# Fitting a Nanobody to an Archaeal HPr Protein

A phenylalanine projects from a β-strand of the target, an HPr family phosphocarrier protein from Thermoprotei, in a patch of hydrophobic side chains ringed by charges. The binder is a nanobody. All structures and outcomes here are computed predictions, and none is a binding measurement.

Target sequence: MTVEASFKILNRLGLHARPAALFVKTCRKFKSKIVIFKGDRMADAKNILQVLALDVNQGDEIKVVIEGEDEKEAYMEIENLIKKVLPEVDRG

Starting nanobody: QVQLVESGGGLVQAGGSLRLSCTASGRTSDLLVTAWFRQAPGKEREFLATVFIETGSTYYMDSVKGRFTISRDKGKNTVYLQMDSLKPEDTAVYYCTALAEGDDGGGYWGQGTQVTVSS

Backbone model:
Amino acid sequence: MTVEASFKILNRLGLHARPAALFVKTCRKFKSKIVIFKGDRMADAKNILQVLALDVNQGDEIKVVIEGEDEKEAYMEIENLIKKVLPEVDRG
Amino acid sequence: QVQLVESGGGLVQAGGSLRLSCTASGRTSDLLVTAWFRQAPGKEREFLATVFIETGSTYYMDSVKGRFTISRDKGKNTVYLQMDSLKPEDTAVYYCTALAEGDDGGGYWGQGTQVTVSS
């Protein structure tokens, strides 16, 4: 079983600098495997260097695929982070 | 580092089937996922499906769901793409890709295998 969702990135810095660190820290809370796709690039969401290499900017769309026992909990927190937390703390 | 070699491409009539293989070699113990992409002439690369290597769990794009099946043989370090009910629109170069835990890059890519579906 997997959970999949696509997100438009709303915060100013995208997944760079402190927003990227917060995103990776959030994903590391879960036992599930979490993979991000952007275009023809992939990243392990728990690896800061891979996330930075995706070059995710404001306005980009990413696809997140989550697989594991806590996949639904991970999805809910990642959704909240991307849609609410990051835009609030990184307004620009 | 990981090397990926695709095979199984070729010419097939519409409605037919092909099975693509992707064999990984090198430091394969940390592979997280393997995925298939394709690139048709004049189009951008398109993600099709992925498999999580540890568990065999899969995810498919809607465009291929029900026609394509991704699977893996962990013992052979090989991932397969079974393509059924092929259409001329499936004509493309098919790429195997893989992502390893602990690496700093955006993944590994094979050289691609051509699939041509004639009407």

Numbering runs sequentially along each chain, with no antibody scheme. The phenylalanine is target F37, and its neighbours include V35, M42 and V65. Each round makes a mutation in the nanobody and compares the result with the reference, the best design so far.

## Round 1: L32N

Is L32N, in CDR1, expected to enhance or reduce affinity? It is expected to reduce it sharply.

Leucine lies against target K33, V35 and D44, whereas the asparagine variant cannot be placed reliably on the target. Lost nonpolar contact with nothing to compensate may be the cause. The starting design remains the reference.

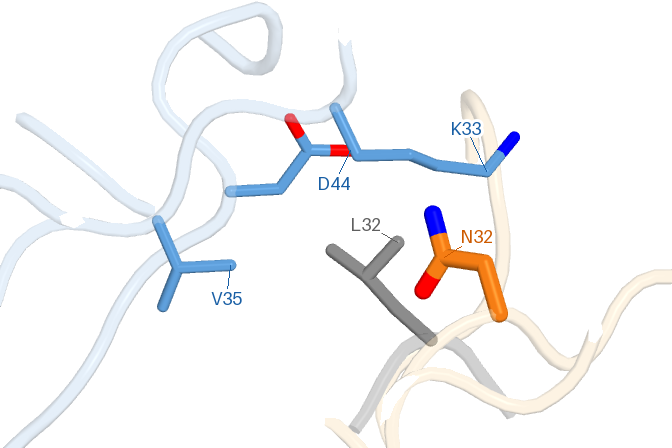
L32N is shown beside target K33, V35 and D44, with the old side chain gray, the new one orange and target residues blue. Each close-up shows one of several predicted models, with close polar atoms joined by dashes; a bond that most other predictions lack is treated as absent in the text.

## Round 2: Y59W

Would Y59W, in CDR2, be a gain or a loss for binding? A predicted loss.

Tyrosine spans target E4, K63 and V65. Tryptophan keeps E4 and K63 but leaves V65, and binder M61 loses K63. The larger ring seems to fit this stretch of sheet less well, and tyrosine stays.

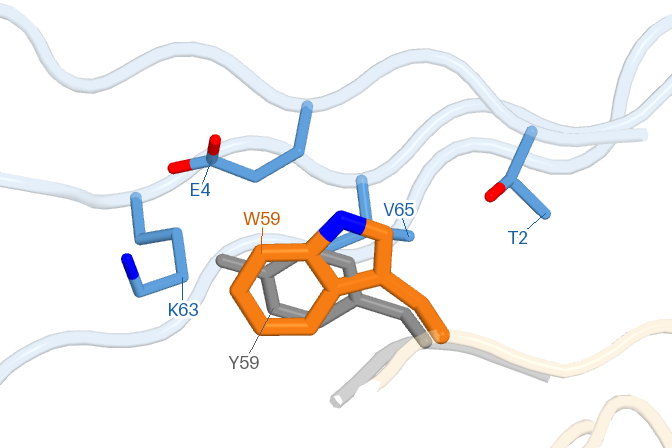
Y59W is shown with target T2, E4, K63 and V65.

## Round 3: Y59H

Is the Y59H variant a weaker or stronger partner? Weaker, the prediction suggests.

Histidine touches target E4 and V65 but not K63, perhaps for lack of reach. Binder T97 gains target M42, but M61 loses K63 and T58 loses its backbone hydrogen bond to target T2. The reference stands.

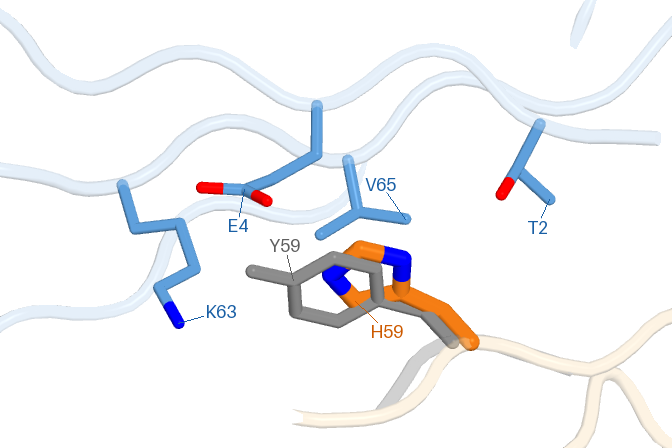
Y59H appears alongside target T2, E4, K63 and V65.

## Round 4: D103Q

Should we expect D103Q, in CDR3, to boost binding? No, expect little change.

Both residues hydrogen-bond to target N47 and Q50 through their backbone, which probably makes the side chain's charge unimportant. The mutation is not kept.

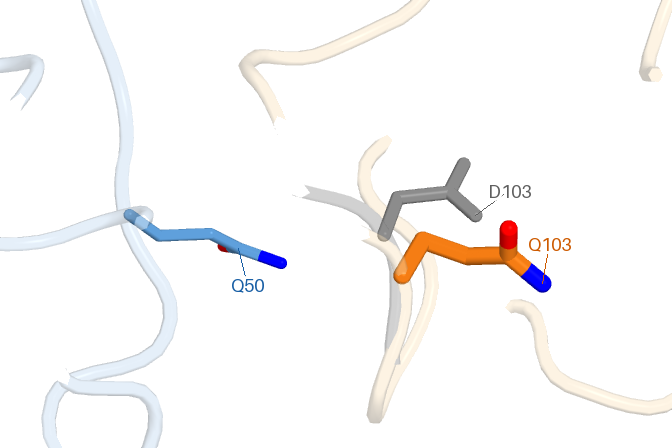
D103Q is shown near target Q50.

## Round 5: T55S

Is the predicted effect of T55S, in CDR2, on affinity positive, negative or null? Positive.

Serine keeps threonine's hydrogen bond to target E67 without pressing against it, and binder S57 gains a hydrogen bond to the backbone of target M1. Removing the methyl group may let the loop settle more comfortably. This becomes the reference.

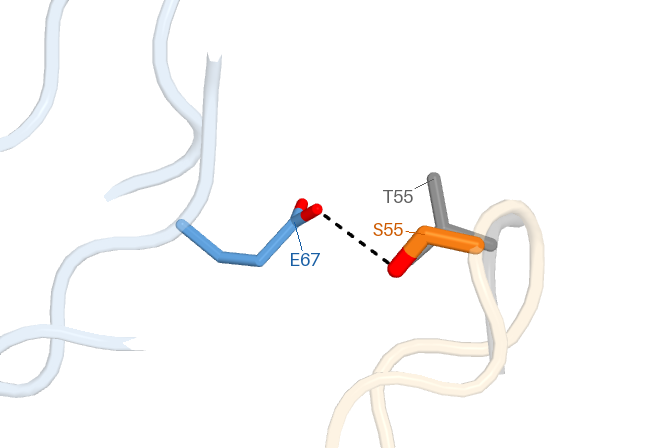
T55S is shown with target E67.

## Round 6: S57T

Would the S57T variant, also in CDR2, be preferred for engaging the target? No, the reference is predicted to bind better.

Threonine keeps the hydrogen bond to target E67 but only rests against M1, whose backbone serine bonds to. Binder F52 and T58 both lose target T2. Branching close to the backbone may nudge the loop out of place.

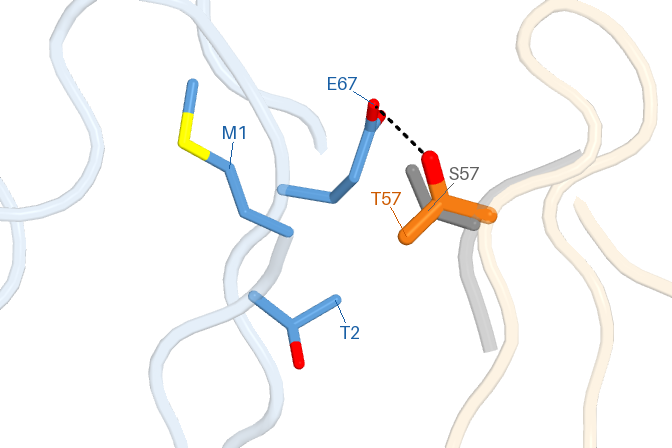
S57T appears with target M1, T2 and E67.

## Round 7: S57R

Is S57R expected to enhance or reduce affinity? A large reduction is expected.

Arginine abandons serine's partners, target M1 and E67, and forms a salt bridge with target D55. Binder L32, F37 and T50 lose their respective contacts with target D44, D40 and F37. The long, charged side chain appears to shift the whole pose, and serine stays.

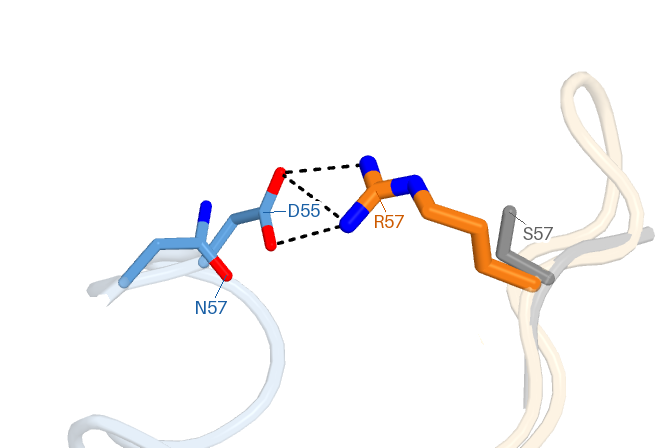
S57R is shown with target D55 and N57, with the old binder laid onto the new pose.

## Round 8: L99T

Would L99T, in CDR3, be a gain or a loss for binding? A heavy predicted loss.

Leucine lies along target M42, A43 and D44. With threonine, no dependable binding arrangement emerges. A short, polar side chain probably covers too little of this strand, so leucine stays.

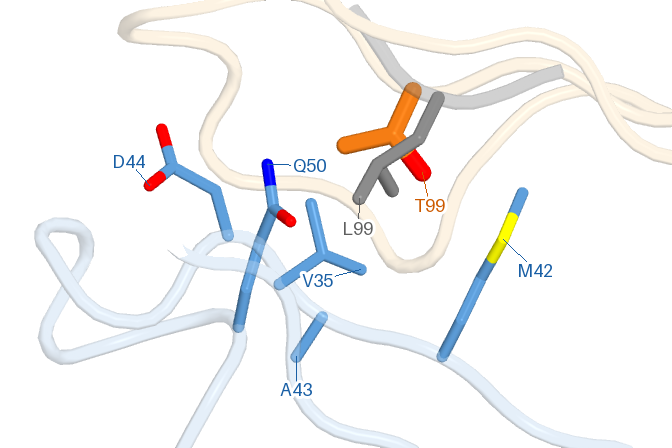
L99T is shown among target V35, M42, A43, D44 and Q50.

## Round 9: Y59E

Is the Y59E variant a weaker or stronger partner? Much weaker, as modelled.

In the reference, tyrosine also hydrogen-bonds to target K63. Glutamate leaves K63, bonds to T2 and touches V65, but sits against the like charge of E4, which probably repels it. Binder M61, D103 and D104 also lose contacts with target K63, N47 and L49, respectively. The mutation is dropped.

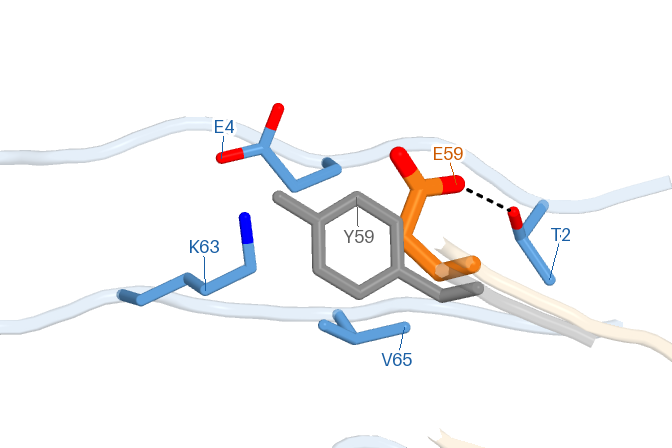
Y59E appears with target T2, E4, K63 and V65.

## Round 10: T50V

Should we expect T50V, in CDR2, to boost binding? Yes, a boost is predicted.

Both side chains meet target F37, but valine replaces a hydroxyl with a methyl group, which likely suits the aromatic ring better. Binder V33 and T97 gain target M42, although Y59 no longer lies against target K63. V50 joins S55 in the reference.

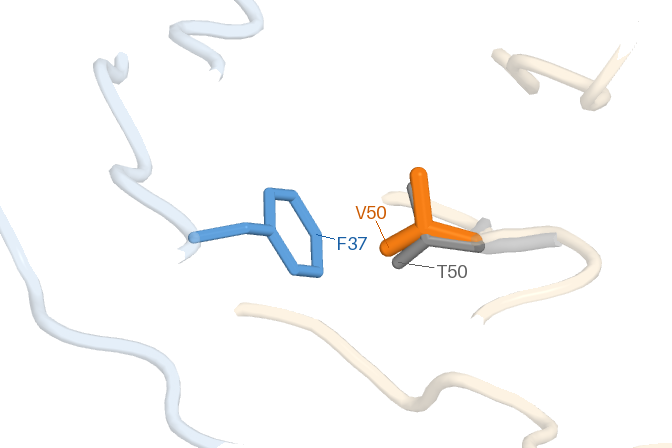
T50V is shown against target F37.

## Round 11: G107P

Is the predicted effect of G107P, in CDR3, positive, negative or null? Positive.

Glycine has no consistent contact, and proline only grazes target M42. Binder Y59 regains its contact and hydrogen bond with target K63, while R45 trades its salt bridge with target D40 for a bond to that residue's backbone. Binder L32 loses target V35, and A100 loses Q50.

These mixed changes do not explain the gain, though proline may stiffen a glycine-rich loop in a useful shape. P107 is carried forward.

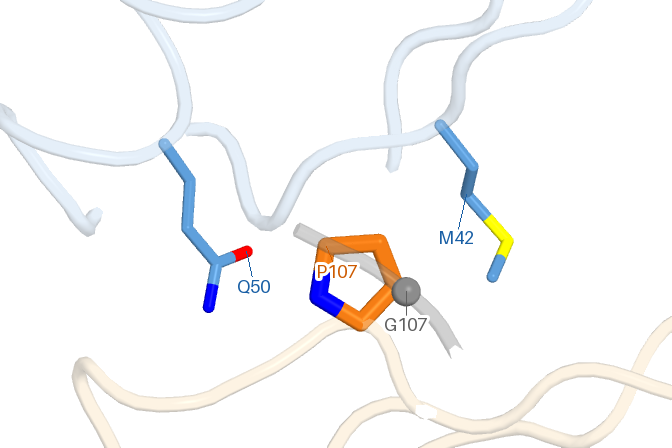
G107P is shown near target M42 and Q50.

## Round 12: V50T

Would the V50T variant be preferred for engaging the target? No, the reference is predicted to bind better.

Threonine still meets target F37, and binder P107 sits more firmly against target M42. The contacts show no penalty, but this reversal agrees with round 10 and points to a preference for nonpolar chemistry beside the ring.

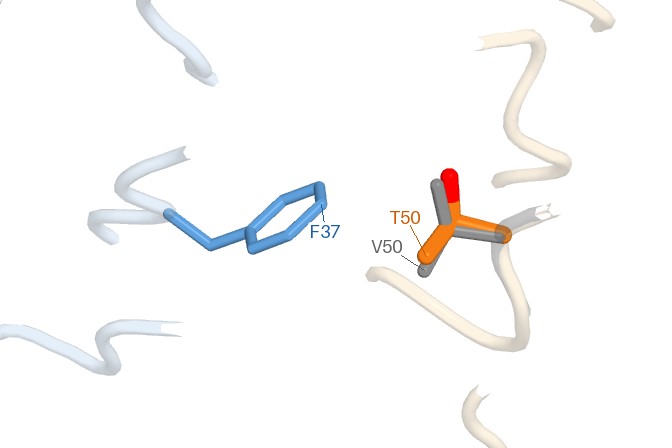
V50T appears beside target F37.

## Round 13: L99F

Is L99F expected to enhance or reduce affinity? It is expected to do neither.

Phenylalanine keeps target M42, A43 and D44 and adds V35. Binder F37 gains target R41 and M42, and G106 gains a backbone bond to target Q50. However, binder L32 loses target D44, and E101 loses its salt bridge with target K33. The changes seem to cancel, and leucine stays.

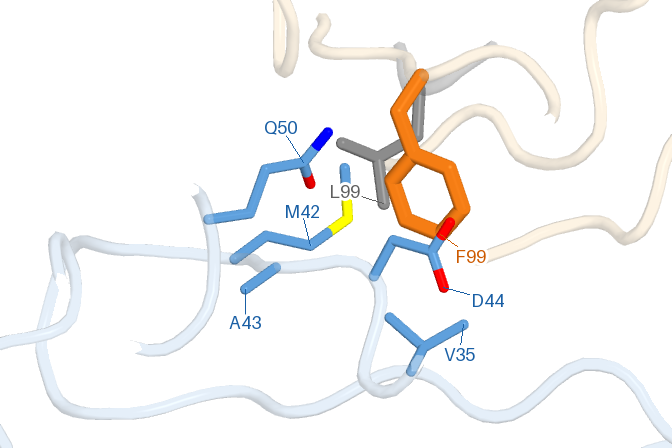
L99F is shown among target V35, M42, A43, D44 and Q50.

## Round 14: L32D

Would L32D be a gain or a loss for binding? Neither, by the prediction.

Aspartate gives up leucine's contact with target D44 but stays against K33 and forms a salt bridge with it. Binder F37 and P107 gain target M42, and G106 bonds to target Q50. The charge pair may supply compensation that asparagine could not, although the reference has changed since round 1. Leucine is retained.

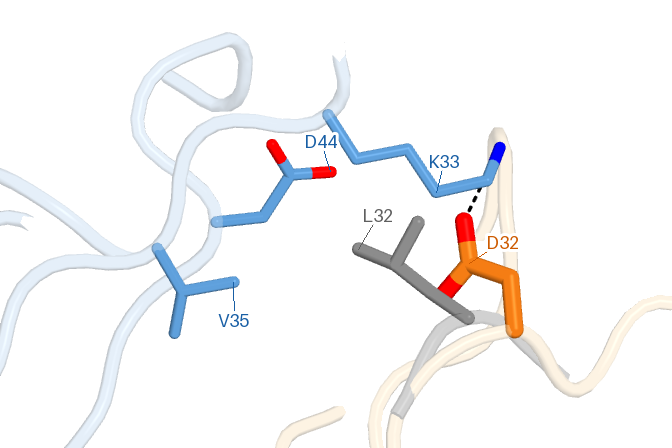
L32D appears with target K33, V35 and D44.

## Round 15: S57H

Is the S57H variant a weaker or stronger partner? Apparently neither, as modelled.

Histidine keeps serine's bond to the backbone of target M1 and its contact with E67. It also lies against M1 and hydrogen-bonds to E67. The additions bring no clear benefit, but suggest that a larger residue fits if it preserves the M1 bond. Serine stays.

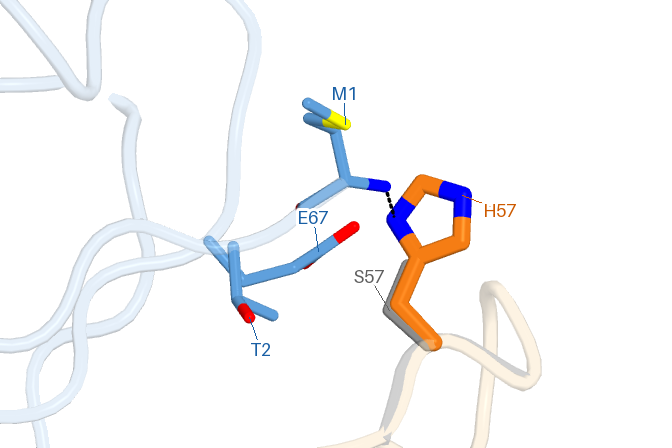
S57H is shown with target M1, T2 and E67.

## Round 16: V50F

Should we expect V50F to boost binding? No, expect a steep decline.

Phenylalanine reaches beyond target F37 to V35 and V65, but binder V33 loses target V35 and the nanobody's own F37 loses target F37. Binder R45 returns to a salt bridge with target D40, and CDR3 gains backbone bonds to target N47 and Q50. The ring probably crowds out its neighbours, and valine stays.

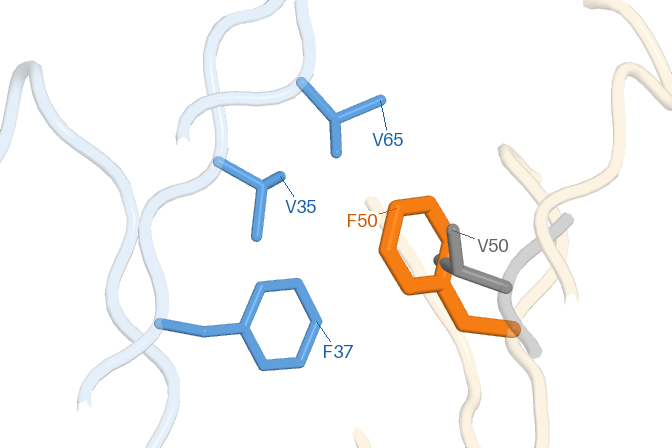
V50F appears among target V35, F37 and V65.

## Round 17: L99W

Is the predicted effect of L99W positive, negative or null? Strongly negative.

Leucine's fit along target M42, A43 and D44 gives way to a complex too uncertain to interpret. Since phenylalanine is tolerated, tryptophan may exceed the available space. The reference is unchanged.

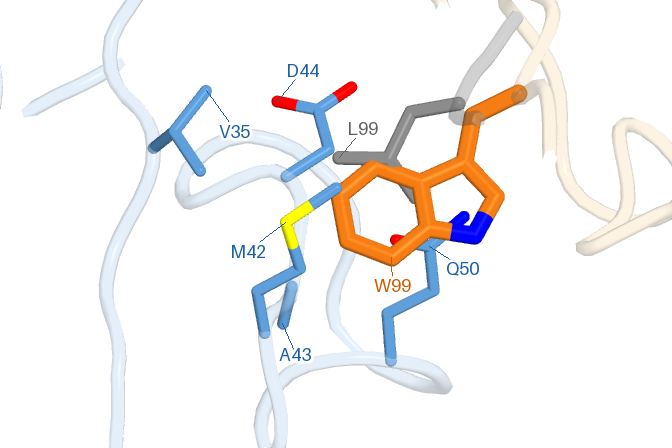
L99W is shown among target V35, M42, A43, D44 and Q50.

## Round 18: G106P

Would the G106P variant, in CDR3, be preferred for engaging the target? No, neither design is predicted to bind better.

Glycine brushes target Q50, while proline has no lasting contact. Binder D103 and G105 gain backbone bonds to target N47 and Q50, respectively, and P107 settles against target M42, but R45 loses its bond to target D40. Any benefit from proline seems specific to position, and G106 stays.

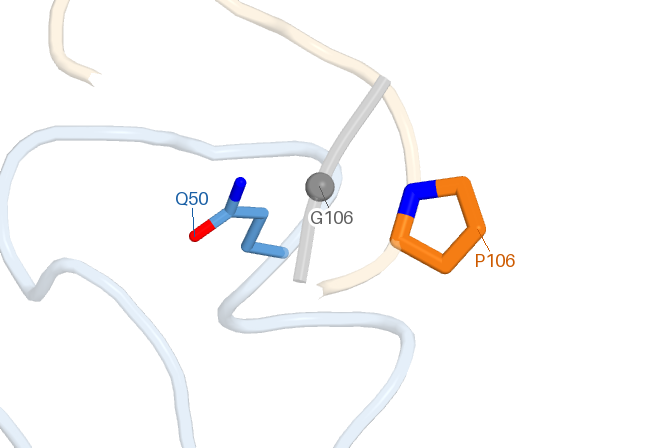
G106P is shown near target Q50.

## Round 19: Y59R

Is Y59R expected to enhance or reduce affinity? It is expected to reduce it.

Arginine forms a salt bridge with target E4, hydrogen-bonds to T2 and keeps V65. Yet it gives up K63, which binder M61 also loses. M61 loses that contact with every replacement tried at 59, suggesting that tyrosine helps seat this edge of the interface. Tyrosine stays.

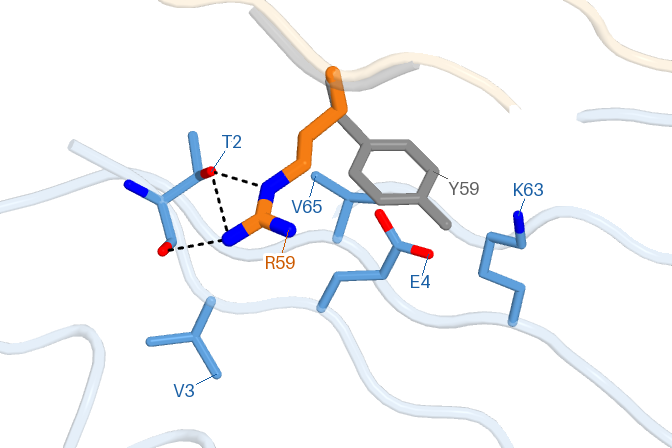
Y59R appears with target T2, V3, E4, K63 and V65.

## The resulting design

The best design comes from round 11 and carries T50V, T55S and G107P. It is predicted to bind far better than the starting nanobody, with a confidently modelled interface.

Final nanobody: QVQLVESGGGLVQAGGSLRLSCTASGRTSDLLVTAWFRQAPGKEREFLAVVFIESGSTYYMDSVKGRFTISRDKGKNTVYLQMDSLKPEDTAVYYCTALAEGDDGGPYWGQGTQVTVSS

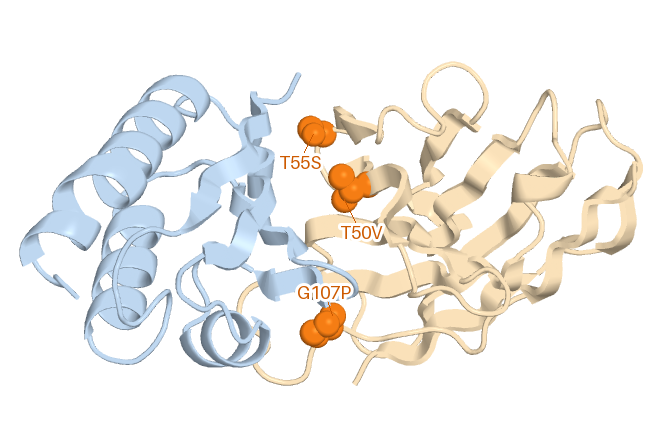
The final complex shows the target in pale blue, the binder in pale orange and the side chains that differ from the start as orange spheres.

## What this target wants

The predictions favor hydrophobic side chains of measured size over target V35, F37 and M42. Binder position 50 does best with valine, ahead of polar threonine and bulky phenylalanine. Position 99 accepts leucine or phenylalanine, but neither threonine nor tryptophan. Binder V33, F37, F47 and F52 also cover the hydrophobic patch, although they are never varied here.

At the rim, the predictions favor tyrosine at binder 59, spanning target E4, K63 and V65, and serine at 55, bonding to target E67. Position 57 suits serine or histidine, which bond to the backbone of target M1. Beside target K33, position 32 accepts leucine or aspartate. In CDR3, proline is favored at 107, while 103 works through its backbone and tolerates glutamine.

The predictions argue against asparagine at binder 32, threonine at 55 or 57, arginine at 57 and an acidic side chain next to target E4. They also warn against trading a well-seated residue for extra contacts or a salt bridge when its neighbours lose their hold as a result.